The target was tRNA-(guanine-N1)-methyltransferase from Yersiniaceae.

Target sequence: MKIQHDAICAELRSWAAETKQEIVAAEVAQAYFDLGGGDIPFTPNVNEQATYNNKQRLFRWIDSDTEKAREKVSELVPAILRALPAERRARLENPNSVNYLAAQALRDFSLAMSAVLLGCSDMSQKLIKATEAIHALIPVTQQLIA

Starting antibody Fv, numbered sequentially along each chain: VH: EVQLQQSGPELVQPGASVKISCKTSGYTFTNDDMHWVKQSHGKSLEWIGGIEPDNGKTSYKQSFKDKATLTVDKSSSTAYMELNSLTSEDSAVYYCATLGFLYWGQGTLVTVSA VL: DILLTQSPAILSVSPGERVSFSCRASQSVFNSLHWFQQRINGSPRLLIEYAKDQASGIPSRFSGSGSGTDFTLTINSVESEDIADYYCQQIFDPEMTFGSGTKLEIK

This is the structural model for those sequences.
Amino acid sequence: MKIQHDAICAELRSWAAETKQEIVAAEVAQAYFDLGGGDIPFTPNVNEQATYNNKQRLFRWIDSDTEKAREKVSELVPAILRALPAERRARLENPNSVNYLAAQALRDFSLAMSAVLLGCSDMSQKLIKATEAIHALIPVTQQLIA
Amino acid sequence: EVQLQQSGPELVQPGASVKISCKTSGYTFTNDDMHWVKQSHGKSLEWIGGIEPDNGKTSYKQSFKDKATLTVDKSSSTAYMELNSLTSEDSAVYYCATLGFLYWGQGTLVTVSA
Amino acid sequence: DILLTQSPAILSVSPGERVSFSCRASQSVFNSLHWFQQRINGSPRLLIEYAKDQASGIPSRFSGSGSGTDFTLTINSVESEDIADYYCQQIFDPEMTFGSGTKLEIK
């Protein structure tokens, strides 16, 4: 359940490398205000200086080893998760959920087909299991569309 | 330890130009903008402008746009400010500051004598 | 241009007293307001960033409060080493500005 501080920071740095630190900070700051704000000293993204200031705050906390910086990042986790692109968020929350369930469905399907071809007495049970594994995958694929 | 070491005092004649240096150490030069601030004798602080060290992009207070030119040399981690067409009103102490104004140079006194 | 008005121009207090410095902005700067100390012949020293956050190495007796247009720097128990000029700065607008300053005198 608890997301590691280093994983959060690595994901934000990776997102910034593919885009810009300013974009990442603007999205996190907007998400923070959308969730009701609080004591984090972000400014609404109304001009380039405000965006720059939010970037400086966020990335200094991420790059810092201090307990206070870690507390700031911890307070921001809900905003960070809301702001992250869906695939990056999924890596933090359930890093193997699509791949794990897809692999499980492939394995169960393979076993079921083998049982059918060989005429095993448990072939119906294995087909049911494969069907259930495929069914479990559907909701996870809908998360990737967001 | 972060240090900003500015060049020494300048005594110049009206109409001349001066170039002040701000040599940095103890942090990665491209991590933050470098700002320049003017303080006339007995008066408040006045922001002149800033420069992004990575790409050289500058911003200036409108009143300094034709007075000051900011540059950087990334290879020496040094920022520069050139002041042109000096008048007695340009006599002041000039500071460089970085990392969100946490660190300041020691100041450079510029005196423009009649 | 965002004008920062500091009041009063001079504060004269005894050691151990609580003192407050006022900074008023001509328009909202949200929390983008810094406080500086400048001792005689010294460079400005960042005390408080973003209205409330103490800068690194600053004694706990210094605190900041406010948001929007009205900001306060407070020294809970003034010490003789606090003799200095104090400035606010807004960093919300791309053209940053400083207040006119308040001089602290210790009796």

All structures and binding effects described here were computed, and none was measured.

The first step made the light-chain mutation D93H in CDR-L3, where Asp93 only grazed target Gln49. The mutant was predicted to bind about as avidly as the starting design, which remained the reference, meaning the best design so far. His93 was just as marginal a neighbour of Gln49, suggesting that the negative charge here contributed little.

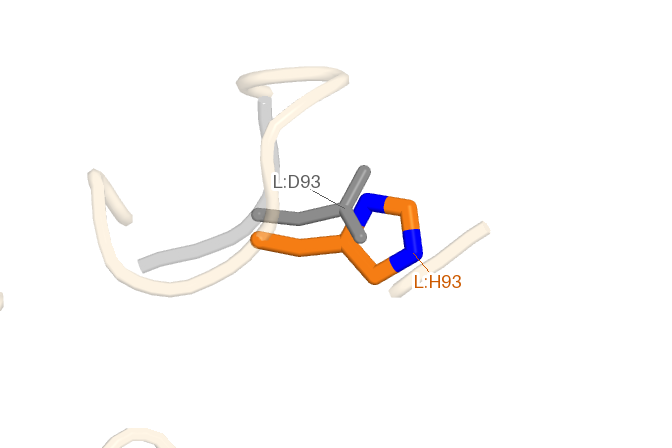
Light-chain D93H is shown with the old side chain gray and the new one orange; target residues, blue in close-ups, are here too distant to be drawn. Here and below, any dashes link polar atoms that lie close in one sampled model; only those that persist from model to model count as bonds in the text.

Light-chain N31V replaced a CDR-L1 asparagine that lay against target Pro41 and hydrogen-bonded to target Thr43 and the Phe42 backbone. Scoring suggested essentially unchanged binding, and the reference was kept. Val31 retained only the Pro41 contact. The hydrogen bonds may have been worth little, as is common when water can satisfy the same groups.

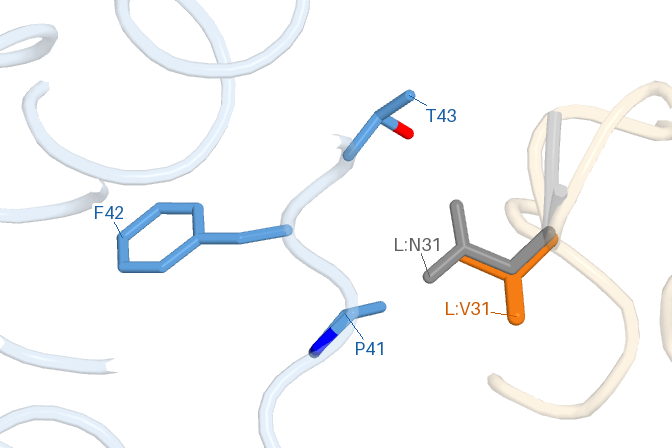
Light-chain N31V is shown with target Pro41, Phe42 and Thr43.

Next came light-chain Y50D+P94E. Tyr50 in CDR-L2 had rested on target Asn53 and Arg57, and Pro94 in CDR-L3 on target Gln49. In the model, the pair rendered the binder stickier toward the target, and this design became the reference. Asp50 lay against target Pro41 and formed a salt bridge with Arg57, while Glu94 scarcely reached Gln49. Arg57 also gained a hydrogen bond from light-chain Ser32 and lost its bridge to light-chain Glu49. Elsewhere, light-chain Asn31 lost its bond to target Phe42, and heavy-chain Asp33 switched from packing to hydrogen bonding with target Tyr52. A carboxylate well placed beside the arginine plausibly explained the gain, although neither mutation was tested alone.

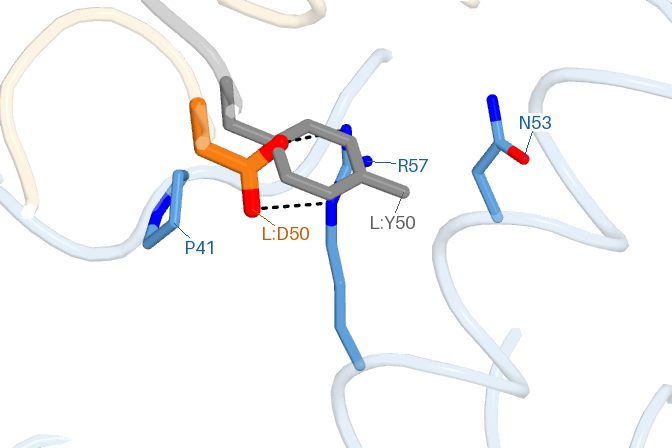
Light-chain Y50D is shown with target Pro41, Asn53 and Arg57.

Light-chain E49L+M96R changed two peripheral residues: framework Glu49, which now only brushed target Arg60, and CDR-L3 Met96, which brushed target Gln49. This binder was expected to bind less avidly than the reference and was dropped. Arg96 hydrogen-bonded to Gln49, and light-chain Asp50 gained a salt bridge with Arg60, so the new contacts did not explain the loss. Removing an acid and adding a base may have suited this arginine-bearing surface poorly.

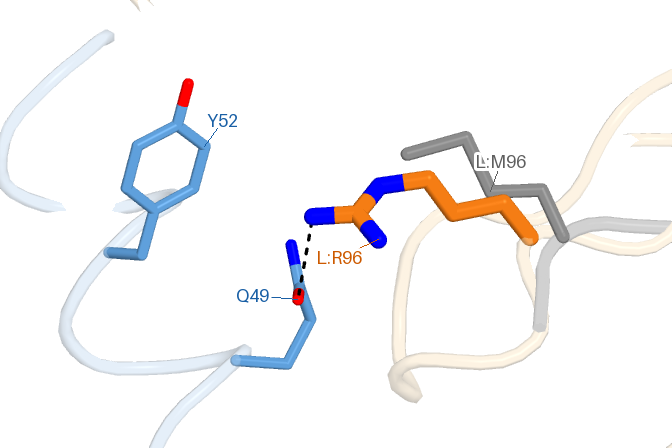
Light-chain M96R is shown with target Gln49 and Tyr52.

Light-chain D50L+D53A replaced two CDR-L2 acids. Asp50 had contacted target Pro41 and Arg57, and Asp53 had formed a salt bridge with target Lys72. Scoring suggested much poorer binding, and the reference stood. Leu50 packed against target Pro41, Phe42 and Arg57, and Ala53 against Pro41, but the salt bridges were gone. Light-chain Phe30 also shifted from target Thr43 and Pro44 to Val46. Nonpolar contact apparently could not replace charge pairing, though each mutation's share was unresolved.

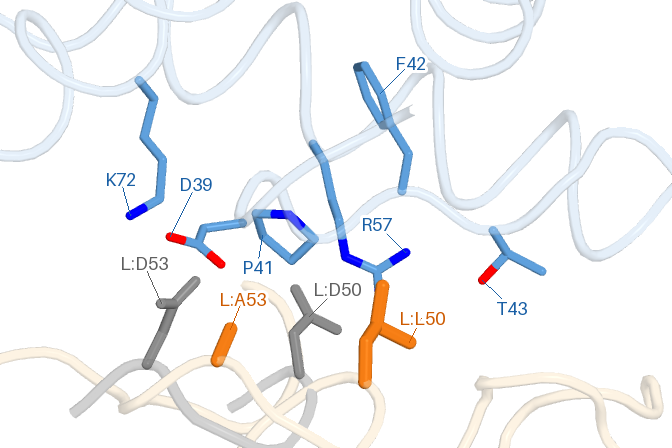
Light-chain D50L+D53A is shown with target Asp39, Pro41, Phe42, Thr43, Arg57 and Lys72.

Light-chain D50W+Q54W put tryptophans in place of the aspartate paired with target Arg57 and a CDR-L2 glutamine whose backbone hydrogen-bonded to target Lys68. The modelled binder became far less sticky and was set aside. Trp50 spread over target Pro41, Asn53 and Arg57, while Trp54 hardly met Lys68. Arg57 lost both the salt bridge and its hydrogen bond from light-chain Ser32, a loss that the larger aromatic surface probably could not offset.

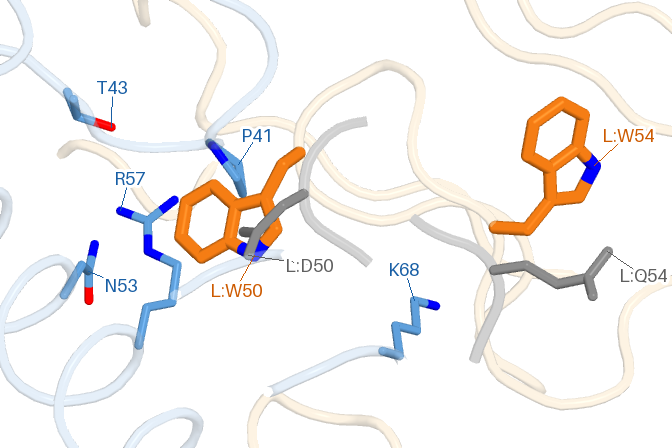
Light-chain D50W+Q54W is shown with target Pro41, Thr43, Asn53, Arg57 and Lys68.

Light-chain F30H exchanged the CDR-L1 phenylalanine that lay over Thr43 and Pro44 in a target loop. The mutant was predicted to bind less avidly than the reference, so Phe30 stayed. His30 touched the same residues, and the contacts alone did not account for the difference. Its smaller, more polar ring was presumably a poorer match for the nonpolar surface of the proline and the threonine methyl group.

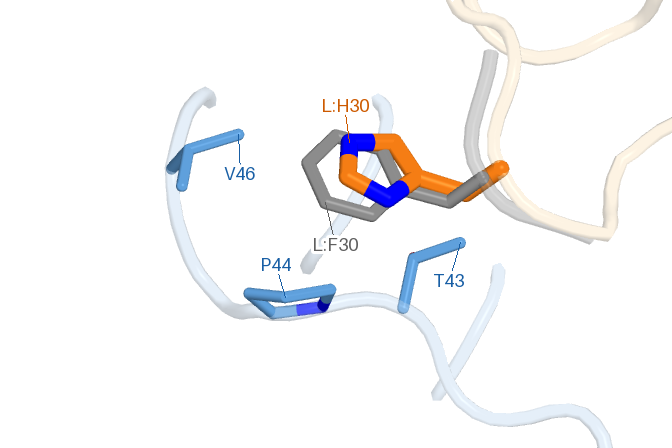
Light-chain F30H is shown with target Thr43, Pro44 and Val46.

Light-chain D50Y+I91L put the original tyrosine in place of the aspartate bridging to target Arg57 and altered CDR-L3 Ile91, whose backbone hydrogen-bonded to target Asn53. Scoring suggested far poorer binding, and the pair was not kept. Leu91 preserved the backbone bond, and Tyr50 rested on target Pro41, Asn53 and Arg57. The arginine returned to light-chain Glu49 and lost its bond to light-chain Ser32. This again pointed to a preference for aspartate at position 50, although the different shape of Leu91 may have contributed.

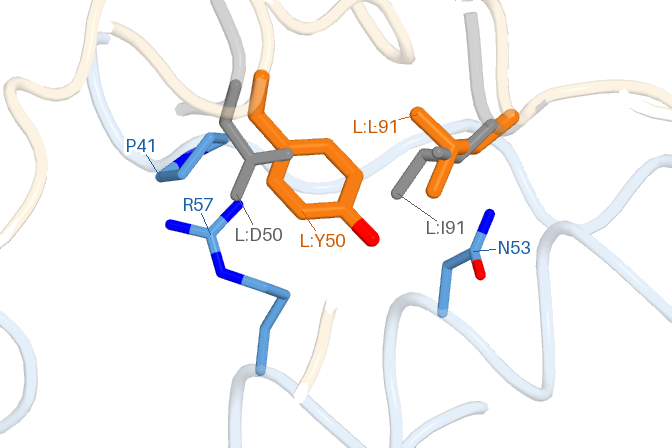
Light-chain D50Y+I91L is shown with target Pro41, Asn53 and Arg57.

The next step was heavy-chain N31Y + light-chain F30Y. Asn31 in CDR-H1 had only skimmed target Gln56, while Phe30 had covered target Thr43 and Pro44. The modelled binder was about as sticky as the reference, which was retained. Tyr30 kept the loop contacts, Tyr31 hydrogen-bonded to target Asp63, and heavy-chain Asp32 gained a salt bridge with target Arg60. Tyrosine seemed an adequate substitute for phenylalanine, unless opposing effects of the two mutations cancelled.

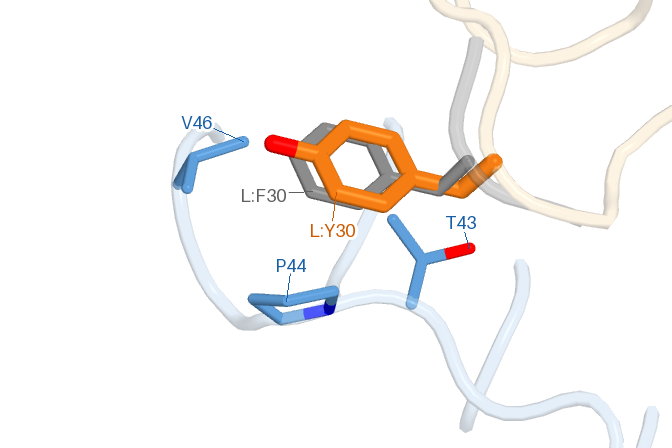
Light-chain F30Y is shown with target Thr43, Pro44 and Val46.

Light-chain D53Q+D93T neutralized the aspartate paired with target Lys72 and the one at the fringe of target Gln49. This binder was expected to bind about as avidly as the reference, and neither mutation was carried forward. Gln53 hydrogen-bonded to Lys72 and leaned on target Pro41, while Thr93 remained peripheral. Among other shifts, heavy-chain Asp32 bridged to target Arg60. A neutral polar partner thus appeared sufficient for Lys72.

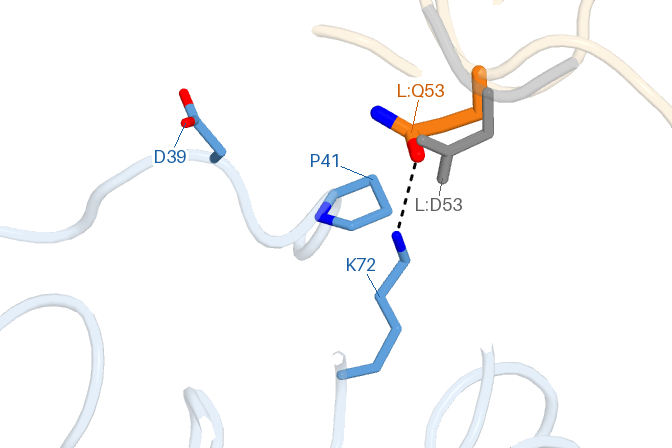
Light-chain D53Q is shown with target Asp39, Pro41 and Lys72.

Heavy-chain D32N converted a CDR-H1 aspartate, hydrogen-bonded to target Gln56, into its amide. Scoring suggested little change in binding, leaving the reference in place. Asn32 made no lasting contact with the target, and light-chain Glu49 picked up a salt bridge with target Arg60. Either the bond to Gln56 mattered little or the new bridge may have compensated for it.

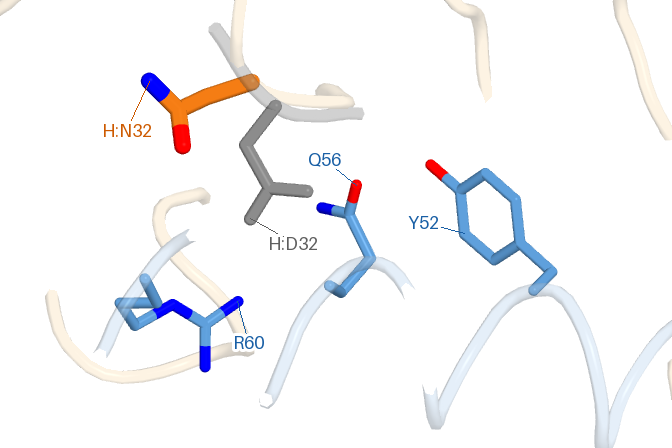
Heavy-chain D32N is shown with target Tyr52, Gln56 and Arg60.

Light-chain D53Y+E94L replaced Asp53, the salt-bridge partner of target Lys72, and Glu94, which scarcely reached target Gln49. In the model, the pair made the binder much less sticky, and it was discarded. Tyr53 lay against target Pro41 and Lys72 and hydrogen-bonded to the backbone of target Asp39, while Leu94 stayed marginal. New salt bridges joined light-chain Lys52 to Asp39 and heavy-chain Asp32 to target Arg60. Unlike glutamine, tyrosine gave Lys72 no polar bond, which may have been costly, but an exposed leucine could also have been responsible.

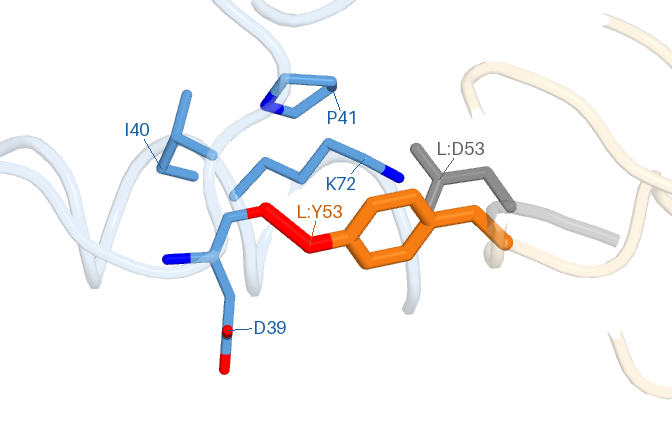
Light-chain D53Y is shown with target Asp39, Ile40, Pro41 and Lys72.

Light-chain F30N substituted a small amide for the ring resting on target Thr43 and Pro44. The mutant was predicted to bind far less avidly than the reference and was rejected. It could not be placed on the target with confidence, so its contacts were uncertain. Together with the histidine and tyrosine variants, the result suggested that this loop needed a large, mostly nonpolar ring against it.

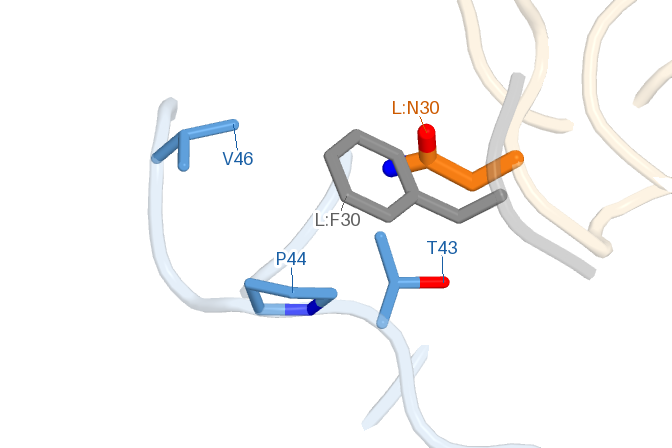
Light-chain F30N is shown with target Thr43, Pro44 and Val46.

Light-chain I91T changed the CDR-L3 residue that bonded to target Asn53 through its backbone. Scoring suggested poorer binding, and Ile91 was retained. Thr91 kept that bond, and heavy-chain Asp32 gained a salt bridge with target Arg60, so the contacts offered no explanation. The larger, nonpolar isoleucine may have helped support the shape of its own loop.

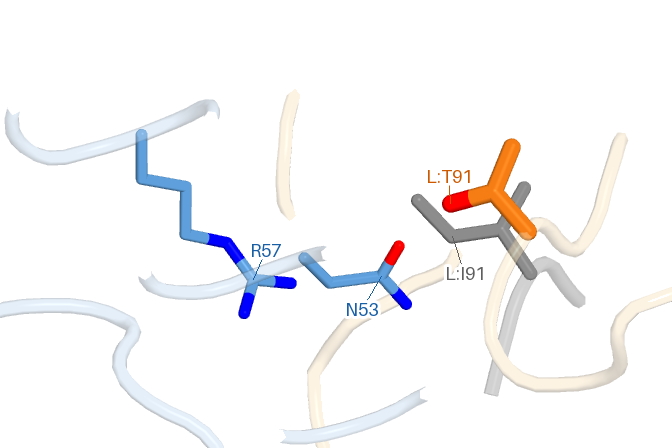
Light-chain I91T is shown with target Asn53 and Arg57.

Heavy-chain D33K reversed the charge of a CDR-H1 residue that hydrogen-bonded to target Tyr52. The mutation rendered the modelled binder stickier, and this design became the reference. Lys33 lay along Tyr52, bonded to it through the backbone, and also hydrogen-bonded to target Gln49. In addition, heavy-chain Lys57 formed a salt bridge with target Glu48, the heavy-chain Asn31 backbone bonded to target Gln56, and light-chain Met96 settled against Gln49. Lysine probably suited the site by combining a long nonpolar stem with a hydrogen-bond donor, and removing an acid may have eased the approach to Glu48.

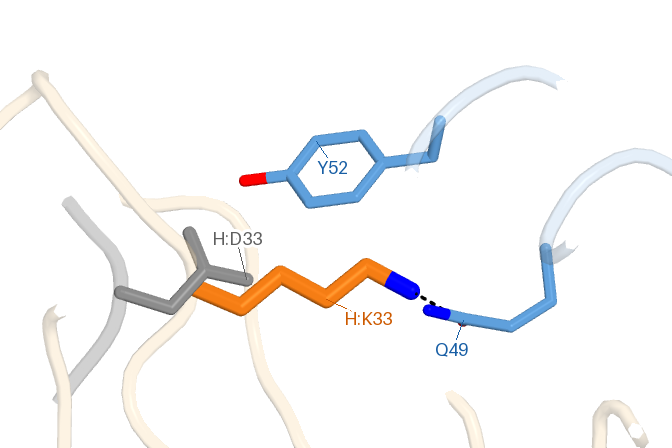
Heavy-chain D33K is shown with target Gln49 and Tyr52.

Light-chain S32A+E94T replaced the CDR-L1 serine bonded to target Arg57 and the glutamate that now sat near the like-charged target Glu48. This binder was expected to bind about as avidly as the reference, which was kept. Ala32 only grazed target Thr43 and Arg57, and Thr94 only grazed target Gln49. Relief of repulsion may have balanced the lost hydrogen bond, or both effects may have been small.

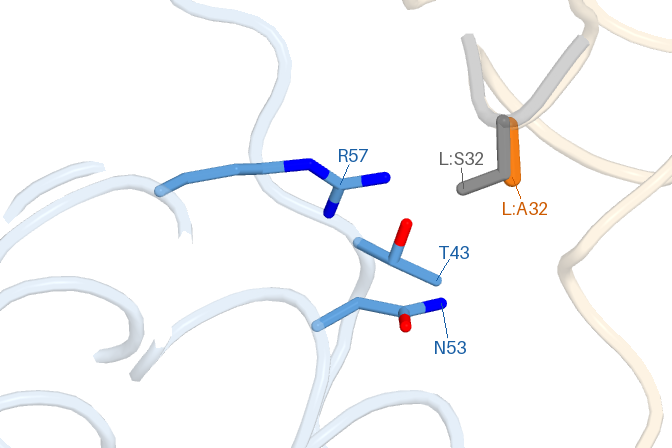
Light-chain S32A is shown with target Thr43, Asn53 and Arg57.

The best design overall carried light-chain Y50D+P94E and heavy-chain D33K. It was predicted to bind far better than the starting design, and its interface was modelled with confidence.

Final sequence: VH: EVQLQQSGPELVQPGASVKISCKTSGYTFTNDKMHWVKQSHGKSLEWIGGIEPDNGKTSYKQSFKDKATLTVDKSSSTAYMELNSLTSEDSAVYYCATLGFLYWGQGTLVTVSA VL: DILLTQSPAILSVSPGERVSFSCRASQSVFNSLHWFQQRINGSPRLLIEDAKDQASGIPSRFSGSGSGTDFTLTINSVESEDIADYYCQQIFDEEMTFGSGTKLEIK

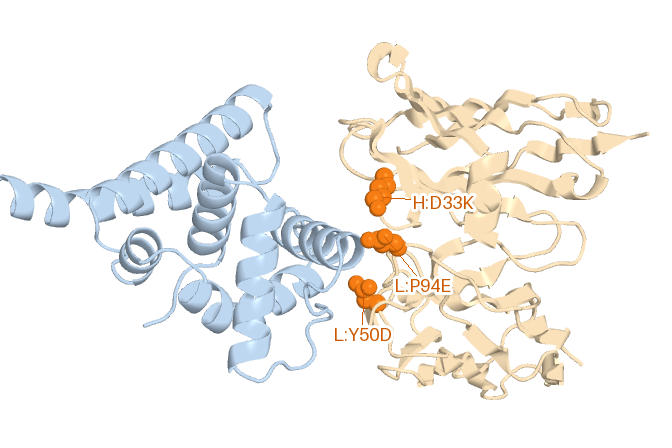
The whole final complex is shown with the target pale blue, the binder pale orange and the side chains that differ from the start as orange spheres.

Taken together, the predictions favored three features most clearly. These were an aspartate at light-chain position 50 to pair with target Arg57, a phenylalanine or perhaps tyrosine at light-chain position 30 to cover target Thr43 and Pro44, and a lysine at heavy-chain position 33 to engage target Gln49 and Tyr52. They also favored isoleucine at light-chain position 91 and, less certainly, an acid or amide at light-chain position 53 for target Lys72. Light-chain positions 31 and 93 and heavy-chain position 32 tolerated the substitutions tried. The predictions disfavored smaller polar residues at light-chain position 30, threonine at light-chain position 91 and the light-chain pair E49L+M96R. They also strongly disfavored every design that traded light-chain Asp50 or Asp53 for a nonpolar or aromatic side chain, although each of those carried a second mutation.